# Shaping a minibinder against the nucleoid-associated protein GA0070215_12938

A phenylalanine sat midway along the first helix of the target, the nucleoid-associated protein GA0070215_12938 from Micromonosporaceae. That helix, parts of a later one and the C-terminal tail formed the site for a helical minibinder of 94 residues.

Target sequence: MTPELQQLLDRAQAFEQSMRDAQDTLARSVVTGRSADGAVTMVVSGLGRLQAVRVDPDVFDRRDPEALQDAIAQAVRAAAASAGALAEQKLGPVEITLH

Starting binder: SVQAVLDTLDKIAKAIKAFIKENAGNLAKLKYFYVGFKPVIDDFEIFVKAAEKRGDDPKVIKRLKDLKKAYEDNHERLKEAIKKQAAKEAAAAN

A model of the two together, with the target as the first chain:
């Protein structure tokens, strides 16, 4: 096996490892998303995997299931946005040209 | 062995393809991988040319060229995934 072929393999393996390292970095991170009223908080990993949900107990006194459903949806969207922002922070904005 | 290295490069190409699919909704990751992938493409071009100049086994050269195409196809998949996700995010911002 030539040194050149080994160098190509090493470079391809290094790239594959960099992809896995980026995934692992985000998987170890935790972000949150909250509804606008603060009634629901979603806790997700940097990959968006759900880890915990918090609901303010006062919401049950309101007896308004539609409002709770809206708060859950808001918290889910906020958590997804937080995970996306974390990815940009950790990996950095990258300028590319796709002509 | 040469065949073992070529087999490993093939497995990596398949892993990259799967990883692009898994991350199609993550624009920051896709851009990061796209820029990072270019050196691999450039190295394939150099190594195929070097193998041809040395007069290496034609079957090995053929397989190297097929692998080069697989990696180029992955680079194109990254480009298309970025375009698609960027368009989705632009539409959602309106």
């Amino acid at each position: 096996m030539t040194p050149e072929l080994q160098q190509l393999l090493d470079r391809a393996q290094a790239f594959e490892q960099s992809m896995r390292d980026a995934q692992d970095t985000l998987a170890r991170s935790v972000v949150t998303g909250r509804s606008a009223d603060g009634a629901v908080t979603m806790v997700v990993s940097g990959l968006g995997r759900l880890q915990a949900v918090r609901v303010d107990p006062d919401v049950f006194d309101r007896r308004d299931p539609e409002a709770l459903q809206d708060a859950i949806a808001q918290a889910v969207r906020a958590a997804a946005a937080s995970a996306g922002a974390l990815a940009e922070q950790k990996l950095g904005p990258v300028e590319i040209t796709l002509h | 062995s040469v065949q073992a290295v070529l087999d490993t490069l093939d497995k990596i190409a398949k892993a990259i393809k799967a990883f692009i699919k898994e991350n199609a909704g993550n624009l920051a990751k896709l851009k990061y991988f796209y820029v990072g992938f270019k050196p691999v493409i450039d190295d394939f071009e150099i190594f195929v040319k070097a193998a041809e100049k040395r007069g290496d086994d034609p079957k090995v050269i053929k397989r190297l060229k097929d692998l080069k195409k697989a990696y180029e196809d992955n680079h194109e998949r990254l480009k298309e995934a970025i375009k698609k996700q960027a368009a989705k995010e632009a539409a959602a911002a309106n």

All structures and outcomes described here were computed, and none was measured in an experiment.

## The target's first helix and its tail

The first variant combined F37L and F47A in the binder's second helix. Phe37 had rested on target Phe15, and Phe47 on target Glu4, Gln7 and Leu8. The pair scored above the start and became the best design so far. Leu37 kept the Phe15 contact, while Ala47 reached only Glu4. Binder Ile46 and Ala50 now met Glu4 too, and binder Asp43 met Leu8. Removing bulk may have let the helices settle closer, though neither edit was tested alone.

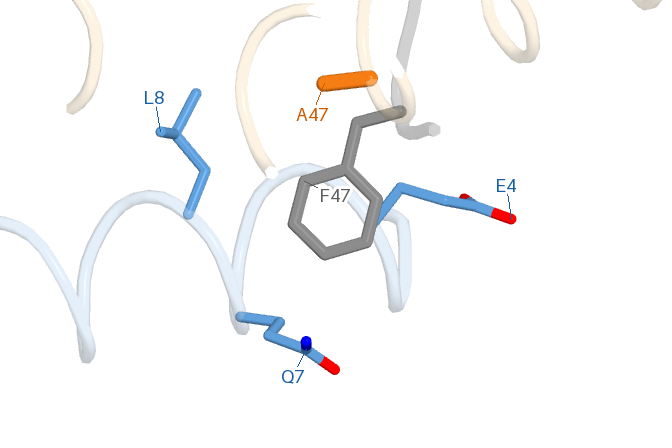
F47A is shown with the old side chain in gray, the new one in orange and target Glu4, Gln7 and Leu8 in blue. Dashes in these pictures mark polar contacts in a single prediction; the text follows the consensus of the predictions, so the two can differ.

Next came L6S, at a first-helix position with no steady target contact, and K83Q in the third helix, where Lys83 lay against target Leu98 and hydrogen-bonded to the His99 backbone. This variant scored level with the best design so far and was set aside. Gln83 retained only Leu98, and binder Val2 left target Leu5, suggesting that neither lost contact mattered much.

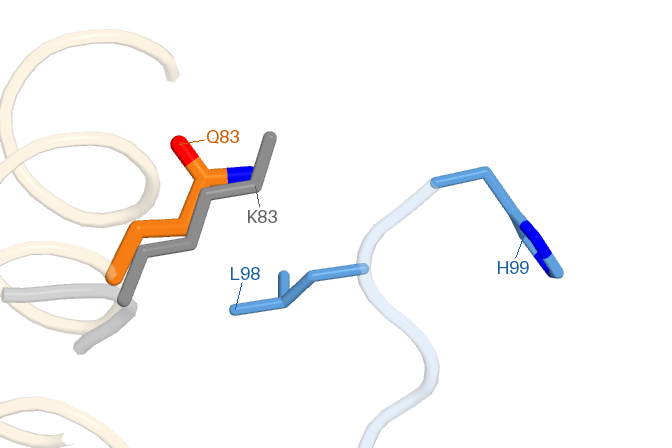
K83Q is shown beside target Leu98 and His99.

L9F enlarged a first-helix residue that touched target Leu8 and Leu9, and V35I extended a second-helix residue that grazed target Val94 and Ile96. The result was about even, and neither edit was kept. Phe9 added target Leu5 and Ala12, and Ile35 sat more firmly on the tail, while binder Val2 lost Leu5. Extra hydrophobic contact brought no predicted gain here.

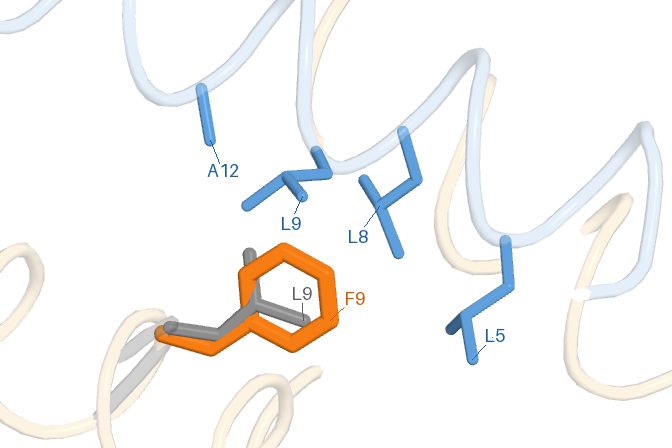
L9F appears with target Leu5, Leu8, Leu9 and Ala12.

I12L and V40K altered two residues facing the target's first helix: Ile12 touched its Ala12, Gln13 and Glu16, and Val40 its Arg11, Ala12 and Phe15. The variant scored below the best design so far and was dropped. Both new side chains kept those partners, but binder Pro39 and Asp43 lost their packing against Arg11, and binder Ile46 left target Glu4. A lysine beside the positive Arg11 was a plausible cause, although I12L could have contributed.

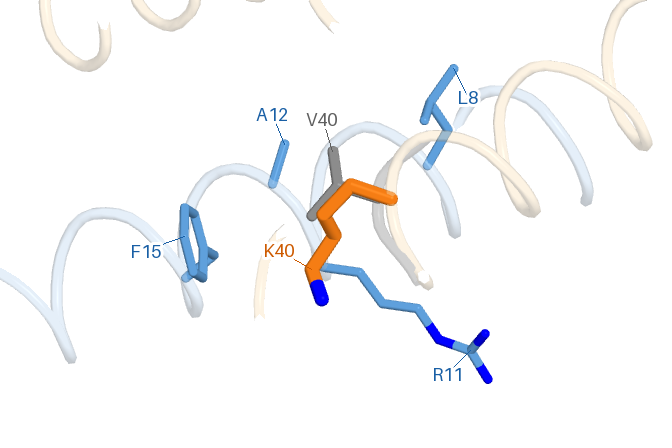
V40K is drawn among target Leu8, Arg11, Ala12 and Phe15.

## The binder's first two helices and the loop between them

A15H and N26V changed the rim, where binder Ala15 brushed target Glu16 and the loop residue Asn26 brushed target Ala87. Scoring on a par with the best design so far, the pair was not retained. His15 formed a hydrogen bond to Glu16, and Val26 had no lasting partner. Rim hydrogen bonds compete with water, which may explain the lack of benefit.

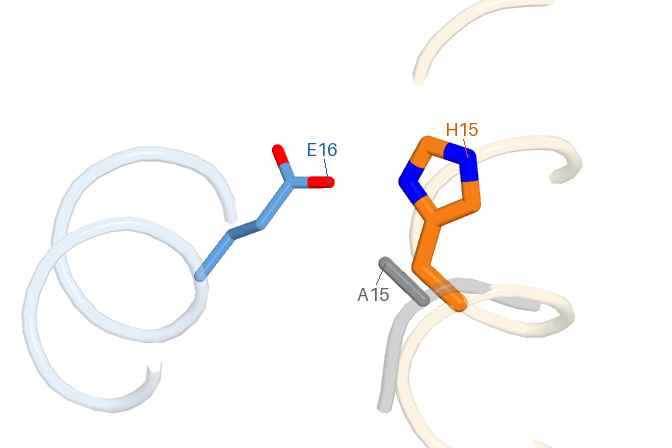
A15H is shown next to target Glu16.

In the variant with I16V and Y34I, the original Ile16 had contacted target Phe15 and Met19, and Tyr34 had covered target Ile96 and Leu98. It scored about the same and was left behind. Val16 held both partners, Ile34 held only Ile96, and binder Tyr32 gained target Ala22. Smaller hydrophobic residues seemed adequate.

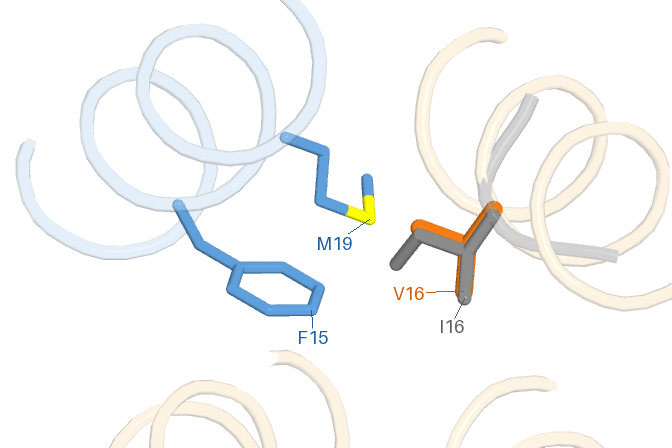
I16V appears with target Phe15 and Met19.

R54N replaced a second-helix arginine that leaned on target Thr2 and formed a salt bridge with target Glu4. The design scored much as before, so Arg54 stayed. Asn54 only skimmed Thr2, implying that the salt bridge near the target's N-terminus added little.

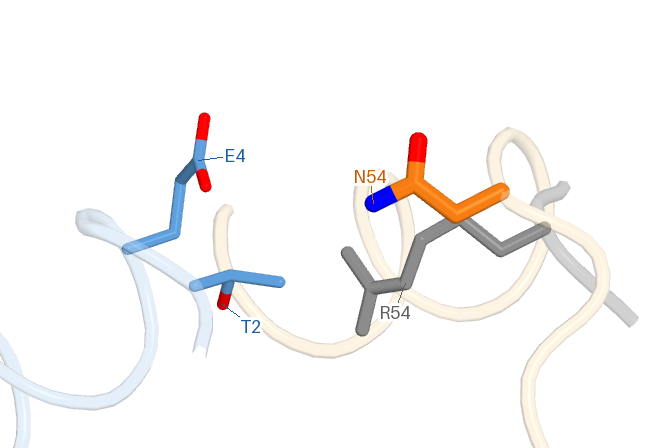
R54N is drawn beside target Thr2 and Glu4.

N26Q and K83T revisited binder Asn26, at the edge of target Ala87, and Lys83, which engaged target Leu98 and His99. This was effectively a tie, and the best design so far stood. Gln26 grazed target Leu47, while Thr83 scarcely reached Leu98. The lysine's hold on the tail again looked dispensable.

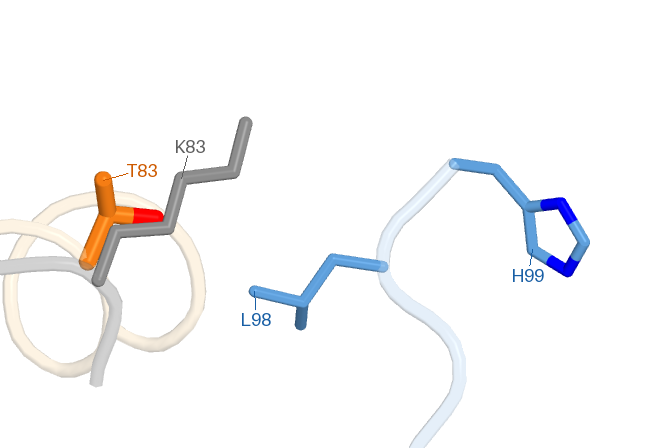
K83T is shown with target Leu98 and His99.

Y32F removed the hydroxyl from a ring lying on target Leu91, while L64Y enlarged a third-helix residue in faint contact with target Leu5 and Leu8. Together they scored level and were not adopted. Phe32 kept Leu91 and added target Ser18, and Tyr64 settled on Leu5. The hydroxyl at binder position 32 appeared unnecessary.

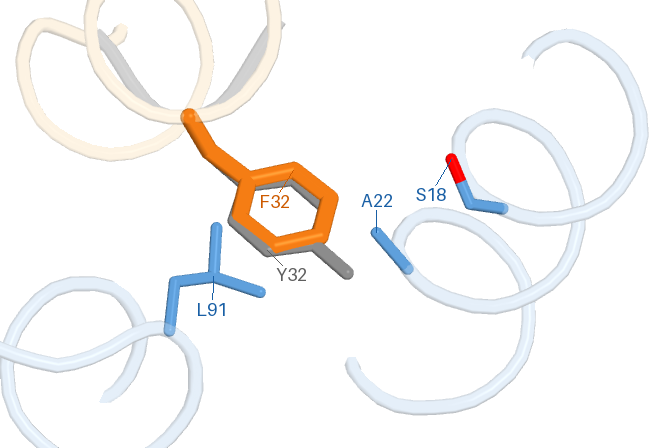
Y32F appears among target Ser18, Ala22 and Leu91.

## Around target Glu4 and Arg11

A50G took away the methyl group that binder Ala50 placed against target Glu4. It scored neither clearly above nor below the best design so far, and alanine remained. Gly50 hardly reached Glu4, so that small contact was probably minor.

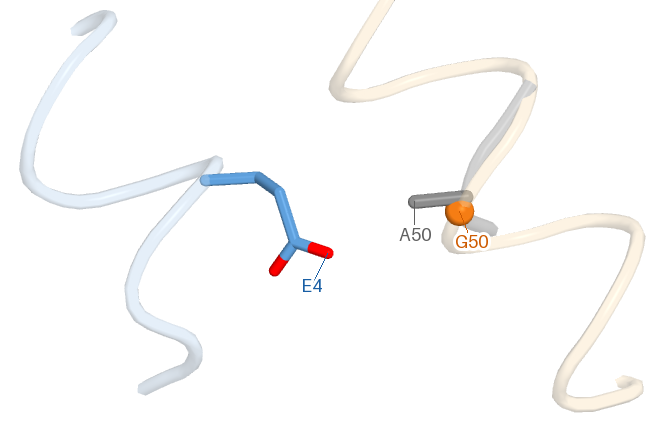
A50G is shown beside target Glu4.

V35K came with D43A. Binder Val35 had brushed target Val94 and Ile96, while Asp43 had touched target Gln7, Leu8 and Arg11, with a hydrogen bond to Gln7 and a salt bridge to Arg11. The variant scored about even and went no further. Lys35 lay on Val94, Ala43 kept only Leu8, and binder Pro39 lost Arg11. The polar links may have barely repaid the cost of shedding water, unless Lys35 offset their loss.

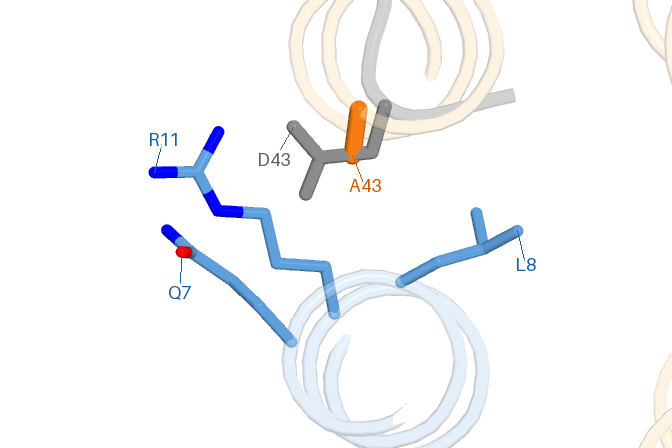
D43A is drawn with target Gln7, Leu8 and Arg11.

D43Q changed the same aspartate alongside F44I, whose original ring rested on target Leu8. Again the result was level, and nothing was carried forward. Gln43 touched the aspartate's partners and hydrogen-bonded to the backbone of target Glu4. Ile44 still met Leu8, while binder Pro39 left Arg11. Both variants suggested that position 43 did not need a negative charge.

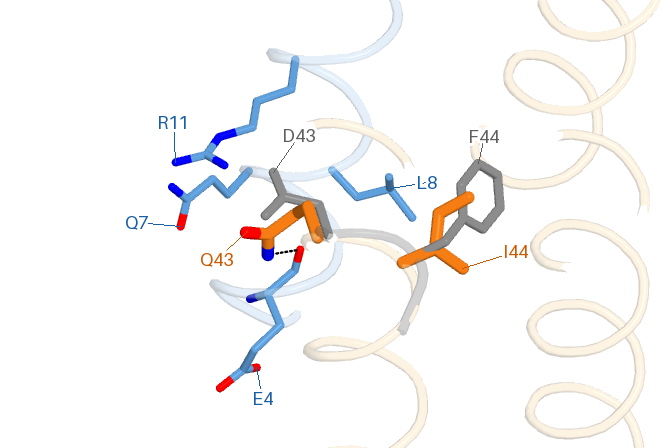
D43Q and F44I appear with target Glu4, Gln7, Leu8 and Arg11.

## Target Leu98 and the surface around Phe15

N26S shortened the loop residue near target Ala87, and K79G removed a third-helix side chain that lay on target Leu98. This pair scored above the best design so far, and both edits were carried forward. Ser26 had no steady partner, Gly79 only grazed Leu98, and binder Lys31 lost target Val94. The contacts did not explain the gain, and neither edit could be credited alone.

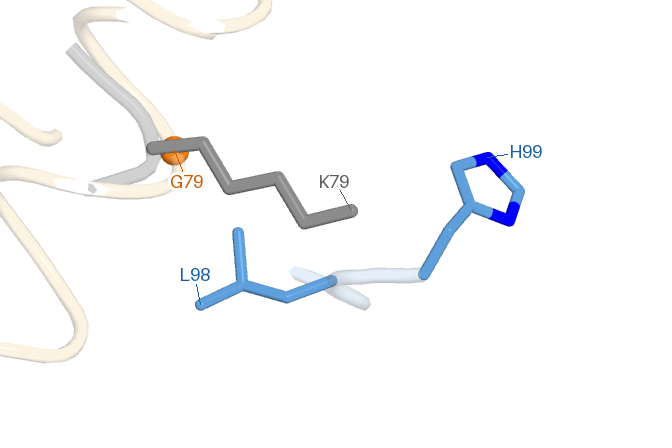
K79G is shown near target Leu98 and His99.

G36E added a side chain in the binder's second helix, where glycine had only just reached target Phe15. The variant scored above the best design so far and took its place. Glu36 pressed against Phe15, binder Phe33 gained target Phe15 and Ser18, and binder Lys31 recovered Val94. Binder Phe19 and Asp43 lost packing on target Arg20 and Gln7, respectively. Glutamate's methylene groups may have filled a gap beside the ring, and replacing glycine may also have steadied the helix.

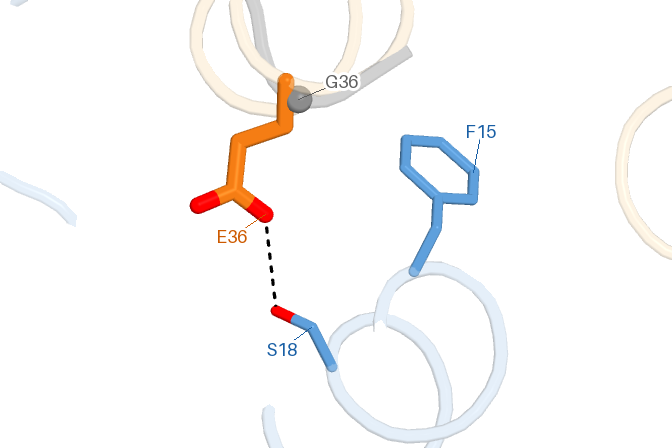
G36E appears beside target Phe15 and Ser18.

F33T was paired with G79I. Binder Phe33 had spanned target Phe15, Ser18, Met19 and Ala22, whereas Gly79 had skimmed target Leu98. The pair scored below the best design so far and was discarded. Thr33 reached only Phe15 and Met19, and Ile79 met Leu98. Binder Tyr32 gained Met19 and a hydrogen bond to Ser18, but binder Ile16, Lys29 and Tyr34 lost target Met19, Leu91 and Leu98, respectively. Threonine was probably too small to replace the ring, though G79I may have shared the blame.

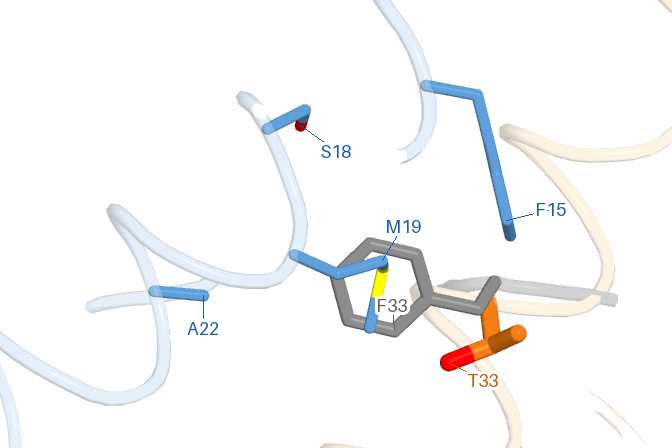
F33T is drawn with target Phe15, Ser18, Met19 and Ala22.

F33W and E36R enlarged that ring and reversed the charge of its neighbor on target Phe15. They too scored below the best design so far, which stayed unchanged. Trp33 contacted Phe15 and Met19 but missed Ser18 and Ala22, while Arg36 remained on Phe15. A poorly fitting indole, the new charge or both could have been responsible.

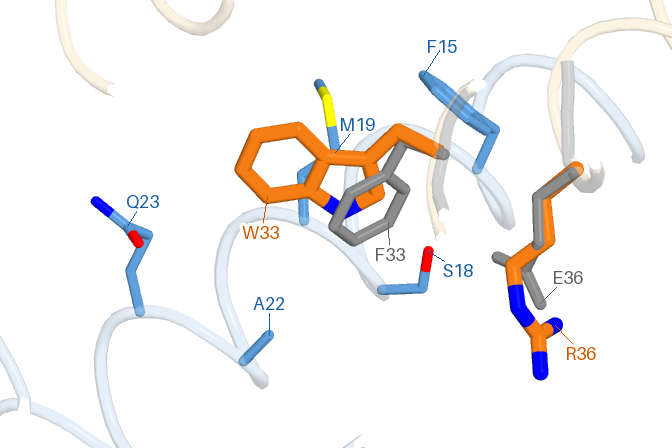
F33W and E36R are shown among target Phe15, Ser18, Met19, Ala22 and Gln23.

F33Y alone added a hydroxyl to the ring that stretched from target Phe15 to Ala22. Tyrosine scored below phenylalanine and was not kept. Tyr33 retained target Phe15, Ser18 and Met19 and hydrogen-bonded to the Ser18 backbone, but it lost Ala22. Every replacement at this position gave up Ala22, suggesting that a close nonpolar fit mattered more than an added hydrogen bond.

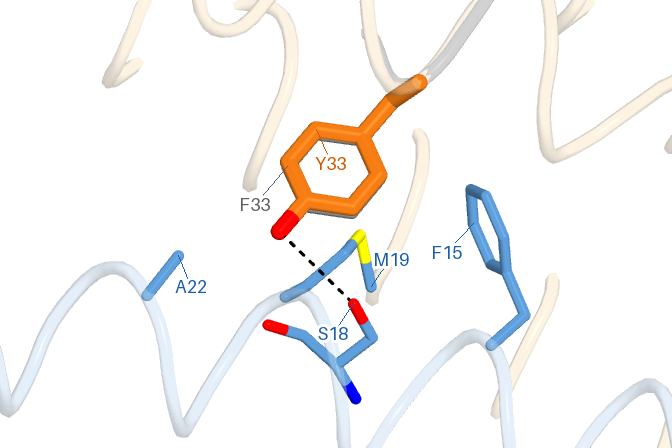
F33Y appears with target Phe15, Ser18, Met19 and Ala22.

## The whole interface

The best design overall carried N26S, G36E, F37L, F47A and K79G. It scored far above the start, and its interface was predicted with confidence.

Final binder: SVQAVLDTLDKIAKAIKAFIKENAGSLAKLKYFYVELKPVIDDFEIAVKAAEKRGDDPKVIKRLKDLKKAYEDNHERLGEAIKKQAAKEAAAAN

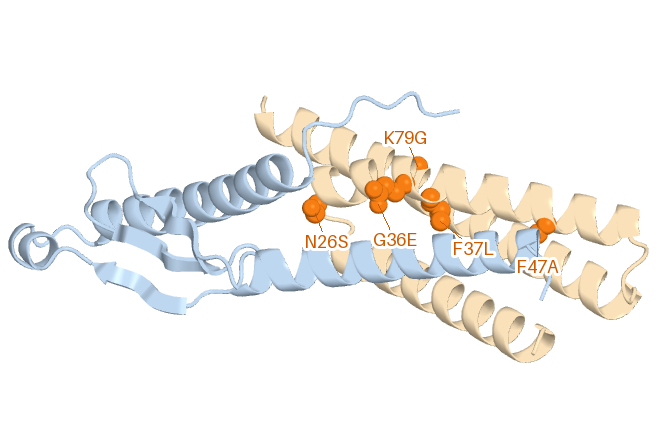
The final complex is shown with the target in pale blue, the binder in pale orange and the side chains that differ from the start as orange spheres.

The predictions favored a largely nonpolar face along the target's first helix, with binder Ile16, Phe33, Glu36, Leu37 and Val40 surrounding target Phe15. The clearest preferences were phenylalanine over tyrosine at position 33 and glutamate over glycine at 36. Leu37 with a small Ala47, and Ser26 with Gly79, were favored as pairs. Hydrophobic residues at binder positions 5, 9 and 44 covered the helix's leucines, while Tyr34 and Ile82 held Ile96 and Leu98 of the target's tail.

Variants that altered salt bridges or rim hydrogen bonds, or added peripheral bulk, generally made little predicted difference. The changes to avoid were replacing Phe33 with a smaller, larger or more polar side chain and, less certainly, placing positive charges at binder positions 36 and 40, beside target Phe15 and Arg11.